A binder for this site on the DUF2507 domain-containing protein from Bacillaceae has to cover a mixed surface. Leucines, isoleucines and aromatic rings lie among acidic and basic side chains, mostly on helices. Burying the oily groups is favorable, but taking water from a charged group is costly unless it finds a partner.

Nothing here has been made or tested in a laboratory: all structures and outcomes are computed, and any effect on binding is a prediction.

Target sequence: MDKQRRMRLMPEKLNHQDETQPSQVPAFSYDLIRHELIPELLGEDEGRILYWAGKSLARKQMDLNKNINPYDFFTEAHWGSLQTVKESKSERIYELASSHQENKRPFTLEAGFLAQFVEIEKGVVSESSYAIKRNKPLTITITVRWDKKDPANS

The starting design is a 79-residue minibinder with three helices: SELERIVDEILELVDKIKELLPDKREELQRKRKKYADGLYDLARYPAAKGFLMAVLTIVEPRLKELQAEAAAAGGGASQ

Predicted structure:
């Protein structure tokens, strides 16, 4: 057991549903890193690098838990509320109600995650793009597309 | 402790990236404590592991790109 766990519990808080619930991330700290630090480090390359990082994250998460639920993951990771709104033979359309209302940042982290999730789910190369559907509440459409005819052309 | 080690690694890489971004160096240095505090706050929560691994996955290749650019531009010939 980590000493940090004991120090965090020292105030004798009596509420067992306090702000330390493990299924949530602290919103201020998440937003600080995701929406201030990362853009400052990446500059013009933010969209491209985040897309690749989203793919990598999805692969790592699915390696740890092969039955990952992306809808629960988005909520728990403070990305927002995710739903599938349409699926056809060559594409799936998601809608994301974003937890963060700033629309000046790319949503390629989320898009890359879903592209890789679908690629592993379907066994074919999948790619995605996003568009802002509305600003209030901030809602993003993420479209994942694949072509079953050419799975070897990654 | 595991998440704190990941944060330590992230901060080491961020410090190296800062040295290779002269136009961002002063701002990143001024905000360093705020960013570190945020990363360690996230490290208190097991649910943040995936995000912290994503941050590490972002900063590692960014540093390598900048190091390669610096070696090509300054370490070799353009003096």
């Amino acid at each position: 057991m980590d000493k940090q766990r004991r120090m965090r519990l020292m105030p004798e808080k009596l509420n067992h549903q306090d702000e330390t619930q493990p299924s949530q991330v602290p919103a201020f700290s998440y937003d600080l890193i995701r929406h201030e630090l990362i853009p400052e480090l990446l500059g013009e390359d933010e969209g491209r690098i985040l897309y690749w990082a989203g793919k990598s994250l999805a692969r790592k998460q699915m390696d740890l838990n092969k039955n990952i639920n992306p809808y629960d993951f988005f909520t728990e990771a403070h990305w927002g509320s995710l739903q599938t709104v349409k699926e056809s033979k060559s594409e799936r359309i998601y809608e994301l109600a974003s937890s963060h209302q700033e629309n000046k940042r790319p949503f390629t982290l989320e898009a890359g995650f879903l592209a890789q999730f679908v690629e592993i789910e379907k066994g074919v190369v999948s790619e995605s793009s996003y568009a802002i559907k509305r600003n209030k509440p901030l809602t993003i459409t993420i479209t994942v597309r694949w072509d079953k005819k050419d799975p070897a052309n990654s | 402790s595991e998440l704190e080690r990941i944060v330590d690694e992230i901060l080491e890489l961020v410090d190296k990236i800062k040295e290779l971004l002269p136009d961002k160096r002063e701002e990143l240095q001024r905000k360093r404590k705020k960013y570190a505090d945020g990363l360690y706050d996230l490290a208190r929560y097991p649910a943040a592991k995936g995000f912290l691994m994503a941050v590490l996955t972002i900063v590692e290749p960014r540093l390598k790109e900048l190091q390669a650019e610096a070696a090509a531009a300054g370490g070799g010939a353009s003096q």

Edits always refer to the binder. Each design is built on the incumbent, the best so far, and compared with it.

## Helices 1, 2 and 3

What do E4L, L28Q and F51M do? The design is level with the incumbent by the score and is not kept. Binder position 4 has no steady contact either way. Q28 gives up leucine's packing on target E40 and L41, while binder K31 gains a salt bridge to E40. M51 covers target Y30, I33 and R34 as phenylalanine did, suggesting that a flexible nonpolar chain can replace the ring.

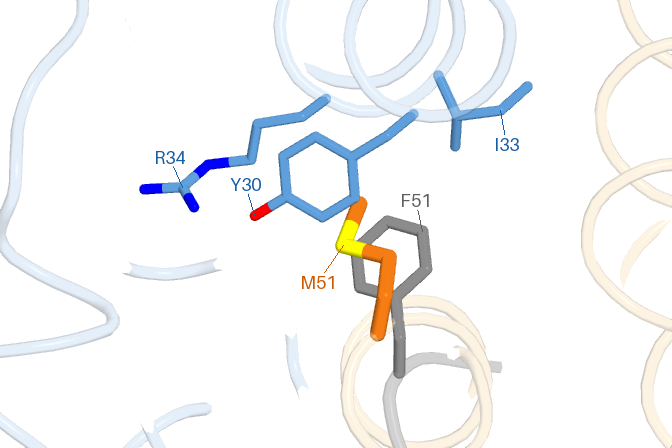
F51M beside target Y30, I33 and R34, with the old side chain gray, the new one orange and target residues blue. These views use one predicted model apiece and draw its polar contacts as dashes; a bond that most other predictions lack is treated as absent in the text.

## Two rings and an acid

How do Y45W, F51Y and E65D fare? The score barely moves, so the incumbent stays. In the binder's loop, W45 rests on target P26 as tyrosine did. Y51 still packs on target Y30 and I33 and hydrogen-bonds to the backbone of R34. The shorter D65 loses a salt bridge with target R48 but also escapes the like charge of D45, effects that may cancel.

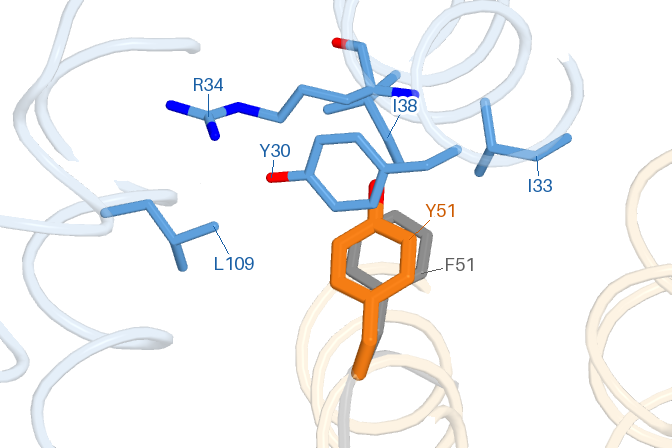
F51Y with target Y30, I33, R34, I38 and L109.

## Positions 24 and 35

What follows from K24S and Y35K? By the score the design is far inferior, and no reliable pose emerges. Loop residue K24 only grazed target E40, whereas Y35, on helix 2, lay across target L32, I33, E36 and L37 and hydrogen-bonded to E40. Losing that broad ring is the likelier cause, though the edits are not separated.

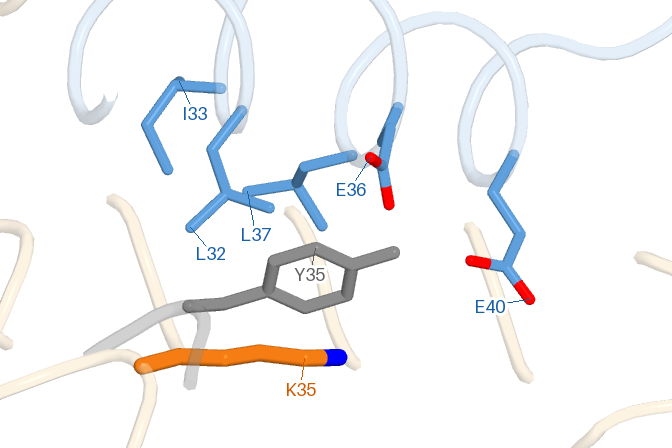
Y35K laid onto the incumbent's pose, with target L32, I33, E36, L37 and E40.

## Neighboring turns of helix 2

And Y35E with L39Y? This pair is far inferior by the score, with no dependable placement on the target. Glutamate would swap a packing ring for a negative charge near target E36 and E40, a plausible source of repulsion. Binder L39 packed on target I33, and what tyrosine alone would do there is unknown.

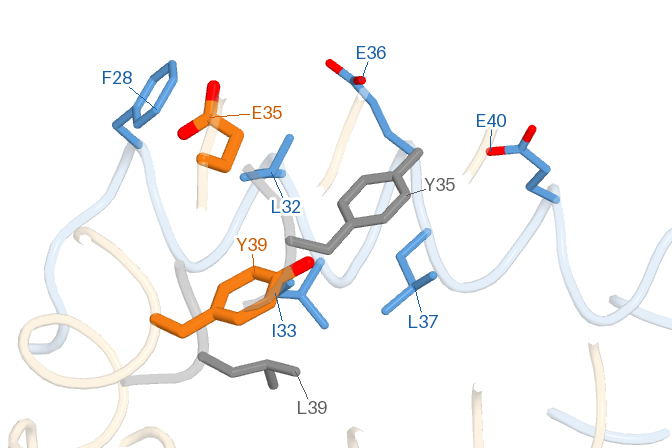
Y35E and L39Y laid onto the incumbent's pose, with target F28, L32, I33, E36, L37 and E40.

## Two leucines and a phenylalanine

Where do L21A, L28I and F51K leave the design? It is inferior by the score and is set aside. Binder positions 21 and 28 both lose target L41, although I28 still touches E40. K51 keeps target Y30 but leaves I33 and R34 for V25, H78 and the backbone of A77. Thinner nonpolar cover on target I33 and L41 may explain the decline.

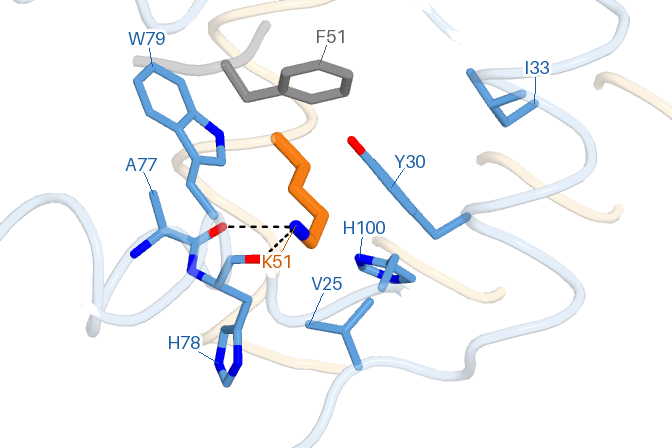
F51K with target V25, Y30, I33, A77, H78, W79 and H100.

## Along helix 2

What comes of K31D, L42G and R44K? The score marks this design as far inferior. Binder L42 packed on target P26, S29 and Y30, while glycine merely brushes S29 and may also loosen the helix. D31 replaces a lightly touching lysine with a like charge near target E40. Either could hurt; binder position 44 has no steady contact before or after.

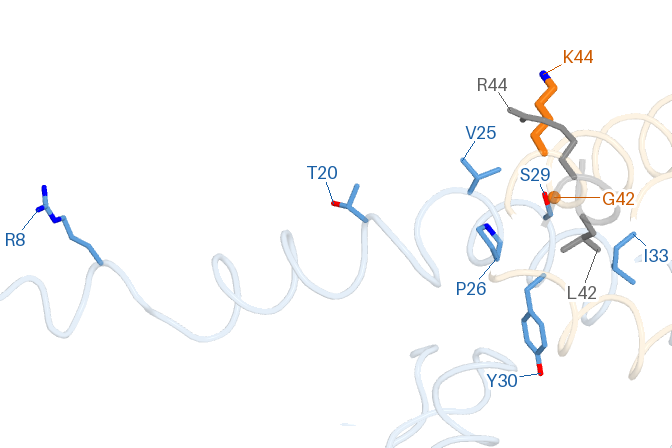
L42G and R44K with target R8, T20, V25, P26, S29, Y30 and I33.

## A serine and an amide

Do L28S and D41N change the picture? The score is essentially unchanged, and neither edit is kept. S28 lets go of target E40 and L41, but binder K18 now reaches both, perhaps compensating. N41 loses aspartate's packing on target P26 and S29 yet retains the hydrogen bond to S29, which apparently needs no charge.

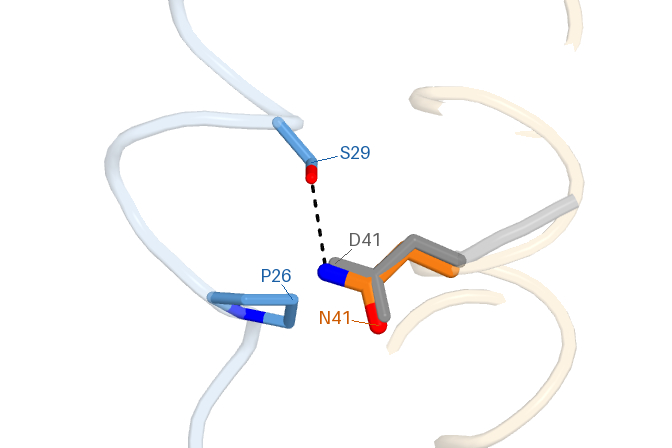
D41N with target P26 and S29.

## Helix 2 and the following loop

How about L39V, L42N and Y45L? The result is far inferior by the score, and its pose is uncertain. The original residues covered target I33, P26, S29 and Y30. Each replacement is smaller, and asparagine is polar too, so the combination probably strips too much from one patch.

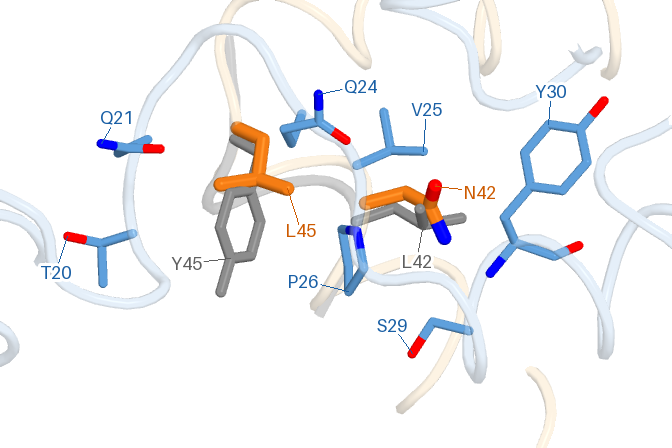
L42N and Y45L laid onto the incumbent's pose, with target T20, Q21, Q24, V25, P26, S29 and Y30.

## Positions 28, 39 and 51

What is the effect of L28E, L39A and F51L? Judged by the score, the design is far inferior, and it finds no convincing pose. Binder L39 and F51 both packed on target I33, and both shrink. E28 would also put an acid where leucine touched target E40. Lost packing and repulsion are both plausible causes.

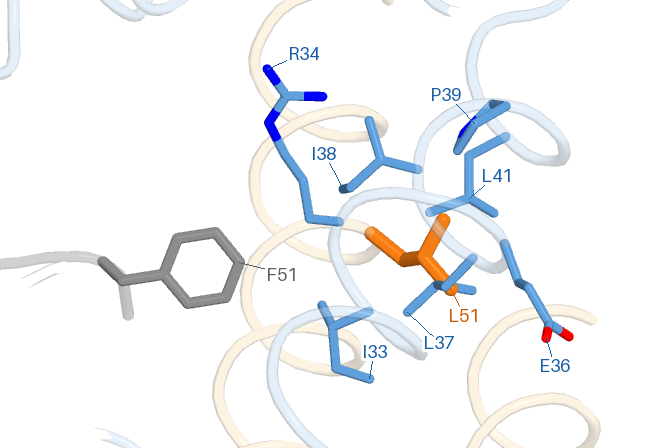
F51L laid onto the incumbent's pose, with target I33, R34, E36, L37, I38, P39 and L41.

## A glutamine and a ring

What happens with L42Q and V59F? The design roughly ties by the score and is not adopted. Q42 still packs on target S29 and Y30, adds V25, and hydrogen-bonds to S29 and the backbone of P26, so its polar tip has partners. On helix 3, F59 reaches target L37, I38 and L41, where valine barely met L41. The contacts do not explain why these additions bring no gain.

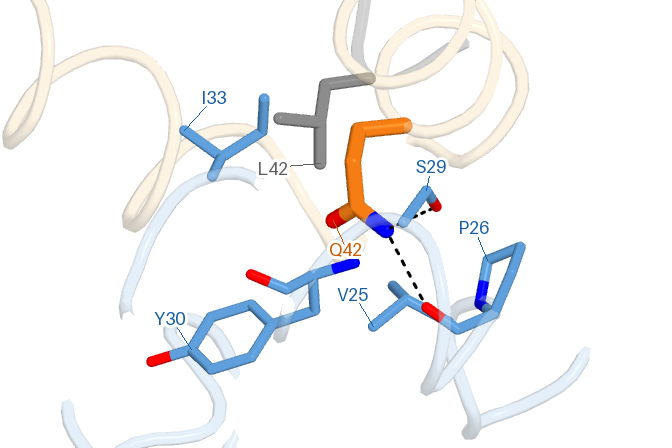
L42Q with target V25, P26, S29, Y30 and I33.

## Positions 27, 39 and 50

What do E27Y, L39F and G50A bring? The design is superior by the score and becomes the incumbent, carrying all three forward. Y27 still packs on target E40, without glutamate's like charge. F39 extends from target I33 to L37. A50 meets target F73, where glycine only skimmed L57 and Q61, and alanine generally steadies a helix. Binder K24 also gains a salt bridge to target E40, and the Y35 hydrogen bond moves to target E36. No single edit can be credited.

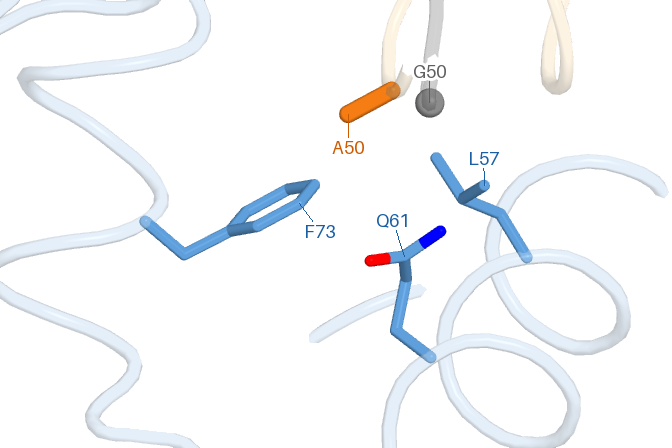
G50A with target L57, Q61 and F73.

## Positions 35 and 54

How does the new incumbent respond to Y35R and A54E? The variant is far inferior by the score and lacks a trustworthy pose. Arginine could pair with target E36, but probably cannot copy tyrosine's fit against L32, I33 and L37. On helix 3, E54 would bring a charge beside nonpolar target L57, which alanine lightly touched.

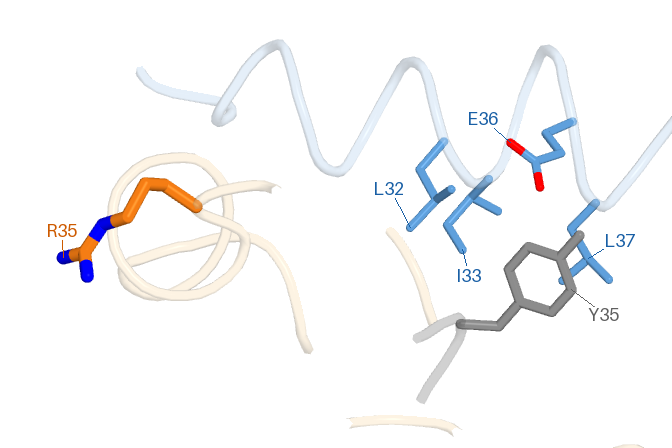
Y35R laid onto the incumbent's pose, with target L32, I33, E36 and L37.

## Two phenylalanines and an alanine

What about F39N, A50S and F51L? Again the score is far inferior, and the binding pose is unresolved. Both binder rings flanking target I33 disappear, and serine puts a hydroxyl where alanine met target F73. Reduced nonpolar contact is a reasonable explanation, but F51L has appeared only alongside a smaller residue at 39, so its own cost is unknown.

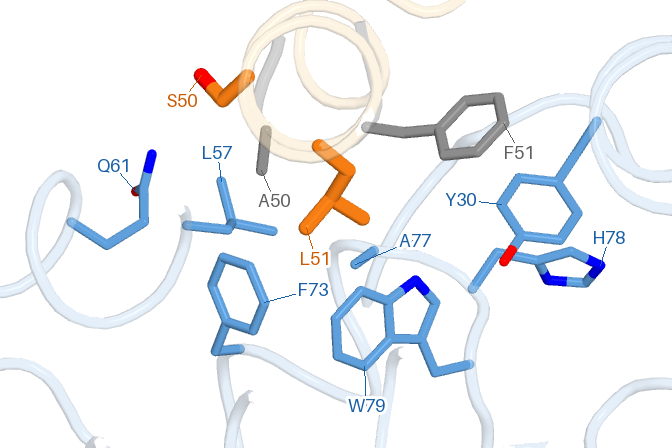
F51L and A50S laid onto the incumbent's pose, with target Y30, L57, Q61, F73, A77, H78 and W79.

## Positions 41, 42 and 58

Where do D41N, L42R and I58V land? They are far inferior by the score, without a credible pose. D41N was tolerated earlier, which directs suspicion to the others. Arginine brings length and charge to leucine's place against target V25, P26, S29 and Y30. Valine may underfill the pocket of target I38, L42, L50 and A53 that binder I58 occupied.

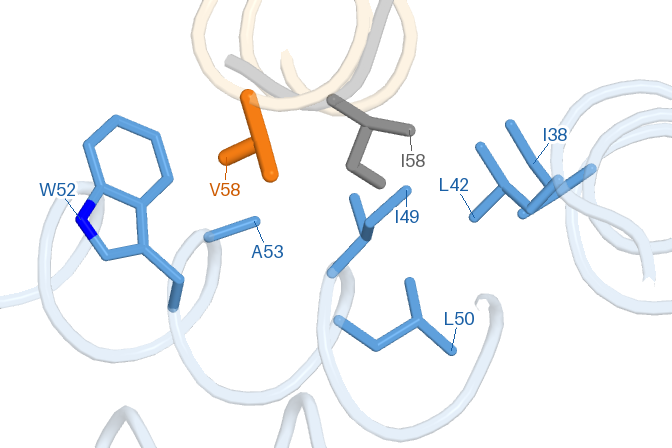
I58V laid onto the incumbent's pose, with target I38, L42, I49, L50, W52 and A53.

## Along helix 3

What do P61I and E65A yield? Far superior by the score, this design takes over as incumbent with both edits. Proline touched only target W52; isoleucine packs on I49, W52, A53 and S56 and restores a backbone NH to the helix. A65 just grazes target I49, shedding both the salt bridge to R48 and the repulsion from D45. The earlier design containing E65D lost those same interactions without gain, which points toward I61, though neither edit is isolated.

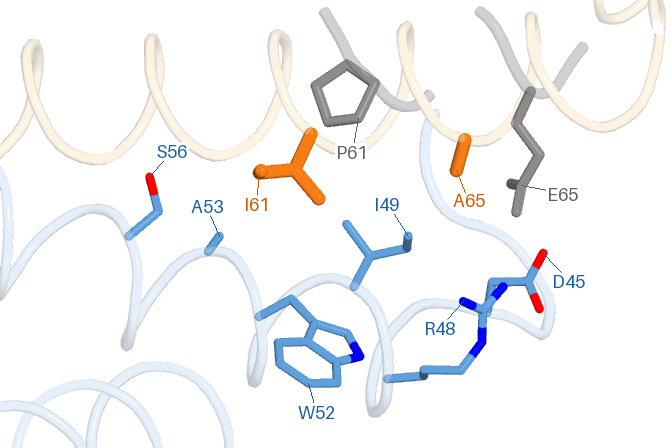
P61I and E65A with target D45, R48, I49, W52, A53 and S56.

## Positions 39, 42 and 54

How do F39Q, L42I and A54I compare? The score is far inferior, no pose is well supported, and the incumbent stands. Glutamine removes the ring from target I33 and L37. Isoleucine branches closer to the backbone than leucine and may fit target P26, S29 and Y30 less well. At binder position 54 it could crowd target L57 and W79, which alanine barely reached.

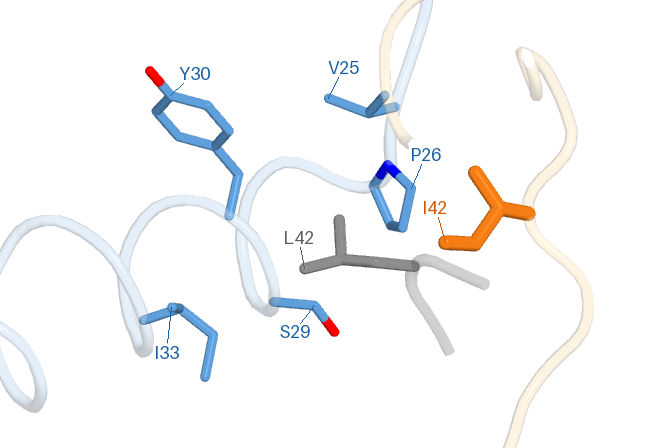
L42I laid onto the incumbent's pose, with target V25, P26, S29, Y30 and I33.

## What the target asks of a binder

The best design carries E27Y, L39F, G50A, P61I and E65A. It is far superior to the start by the score, and its interface is predicted with confidence.

Final sequence: SELERIVDEILELVDKIKELLPDKREYLQRKRKKYADGFYDLARYPAAKAFLMAVLTIVEIRLKALQAEAAAAGGGASQ

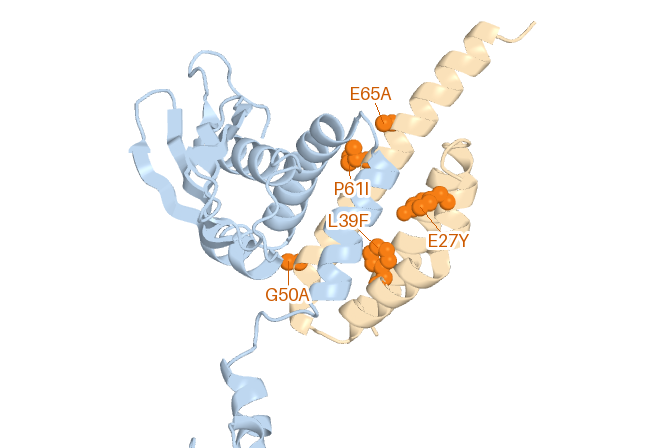
The final complex, with the target pale blue, the binder pale orange and side chains that differ from the start as orange spheres.

The predictions favor large side chains around target I33 and L37: tyrosine at binder position 35, phenylalanine at 39, and phenylalanine, tyrosine or methionine at 51. Binder position 42 suits leucine, or possibly a hydrogen-bonding glutamine, against target P26, S29 and Y30. On helix 3, they favor alanine at 50 and 54 and isoleucine at 58 and 61, covering the nonpolar surface around target I49, L50 and A53.

Polar partners complete the modelled interface: binder K24 with target E40, K34 with E36, D41 with S29, E60 with K60, and R62 with D45. Binder positions 28 and 65 appear more forgiving.

The predictions argue against charge at binder position 35, smaller or polar replacements at 39, glycine at 42, and added acids facing target E36 and E40. Because edits always came in groups, these preferences are inferred from combinations.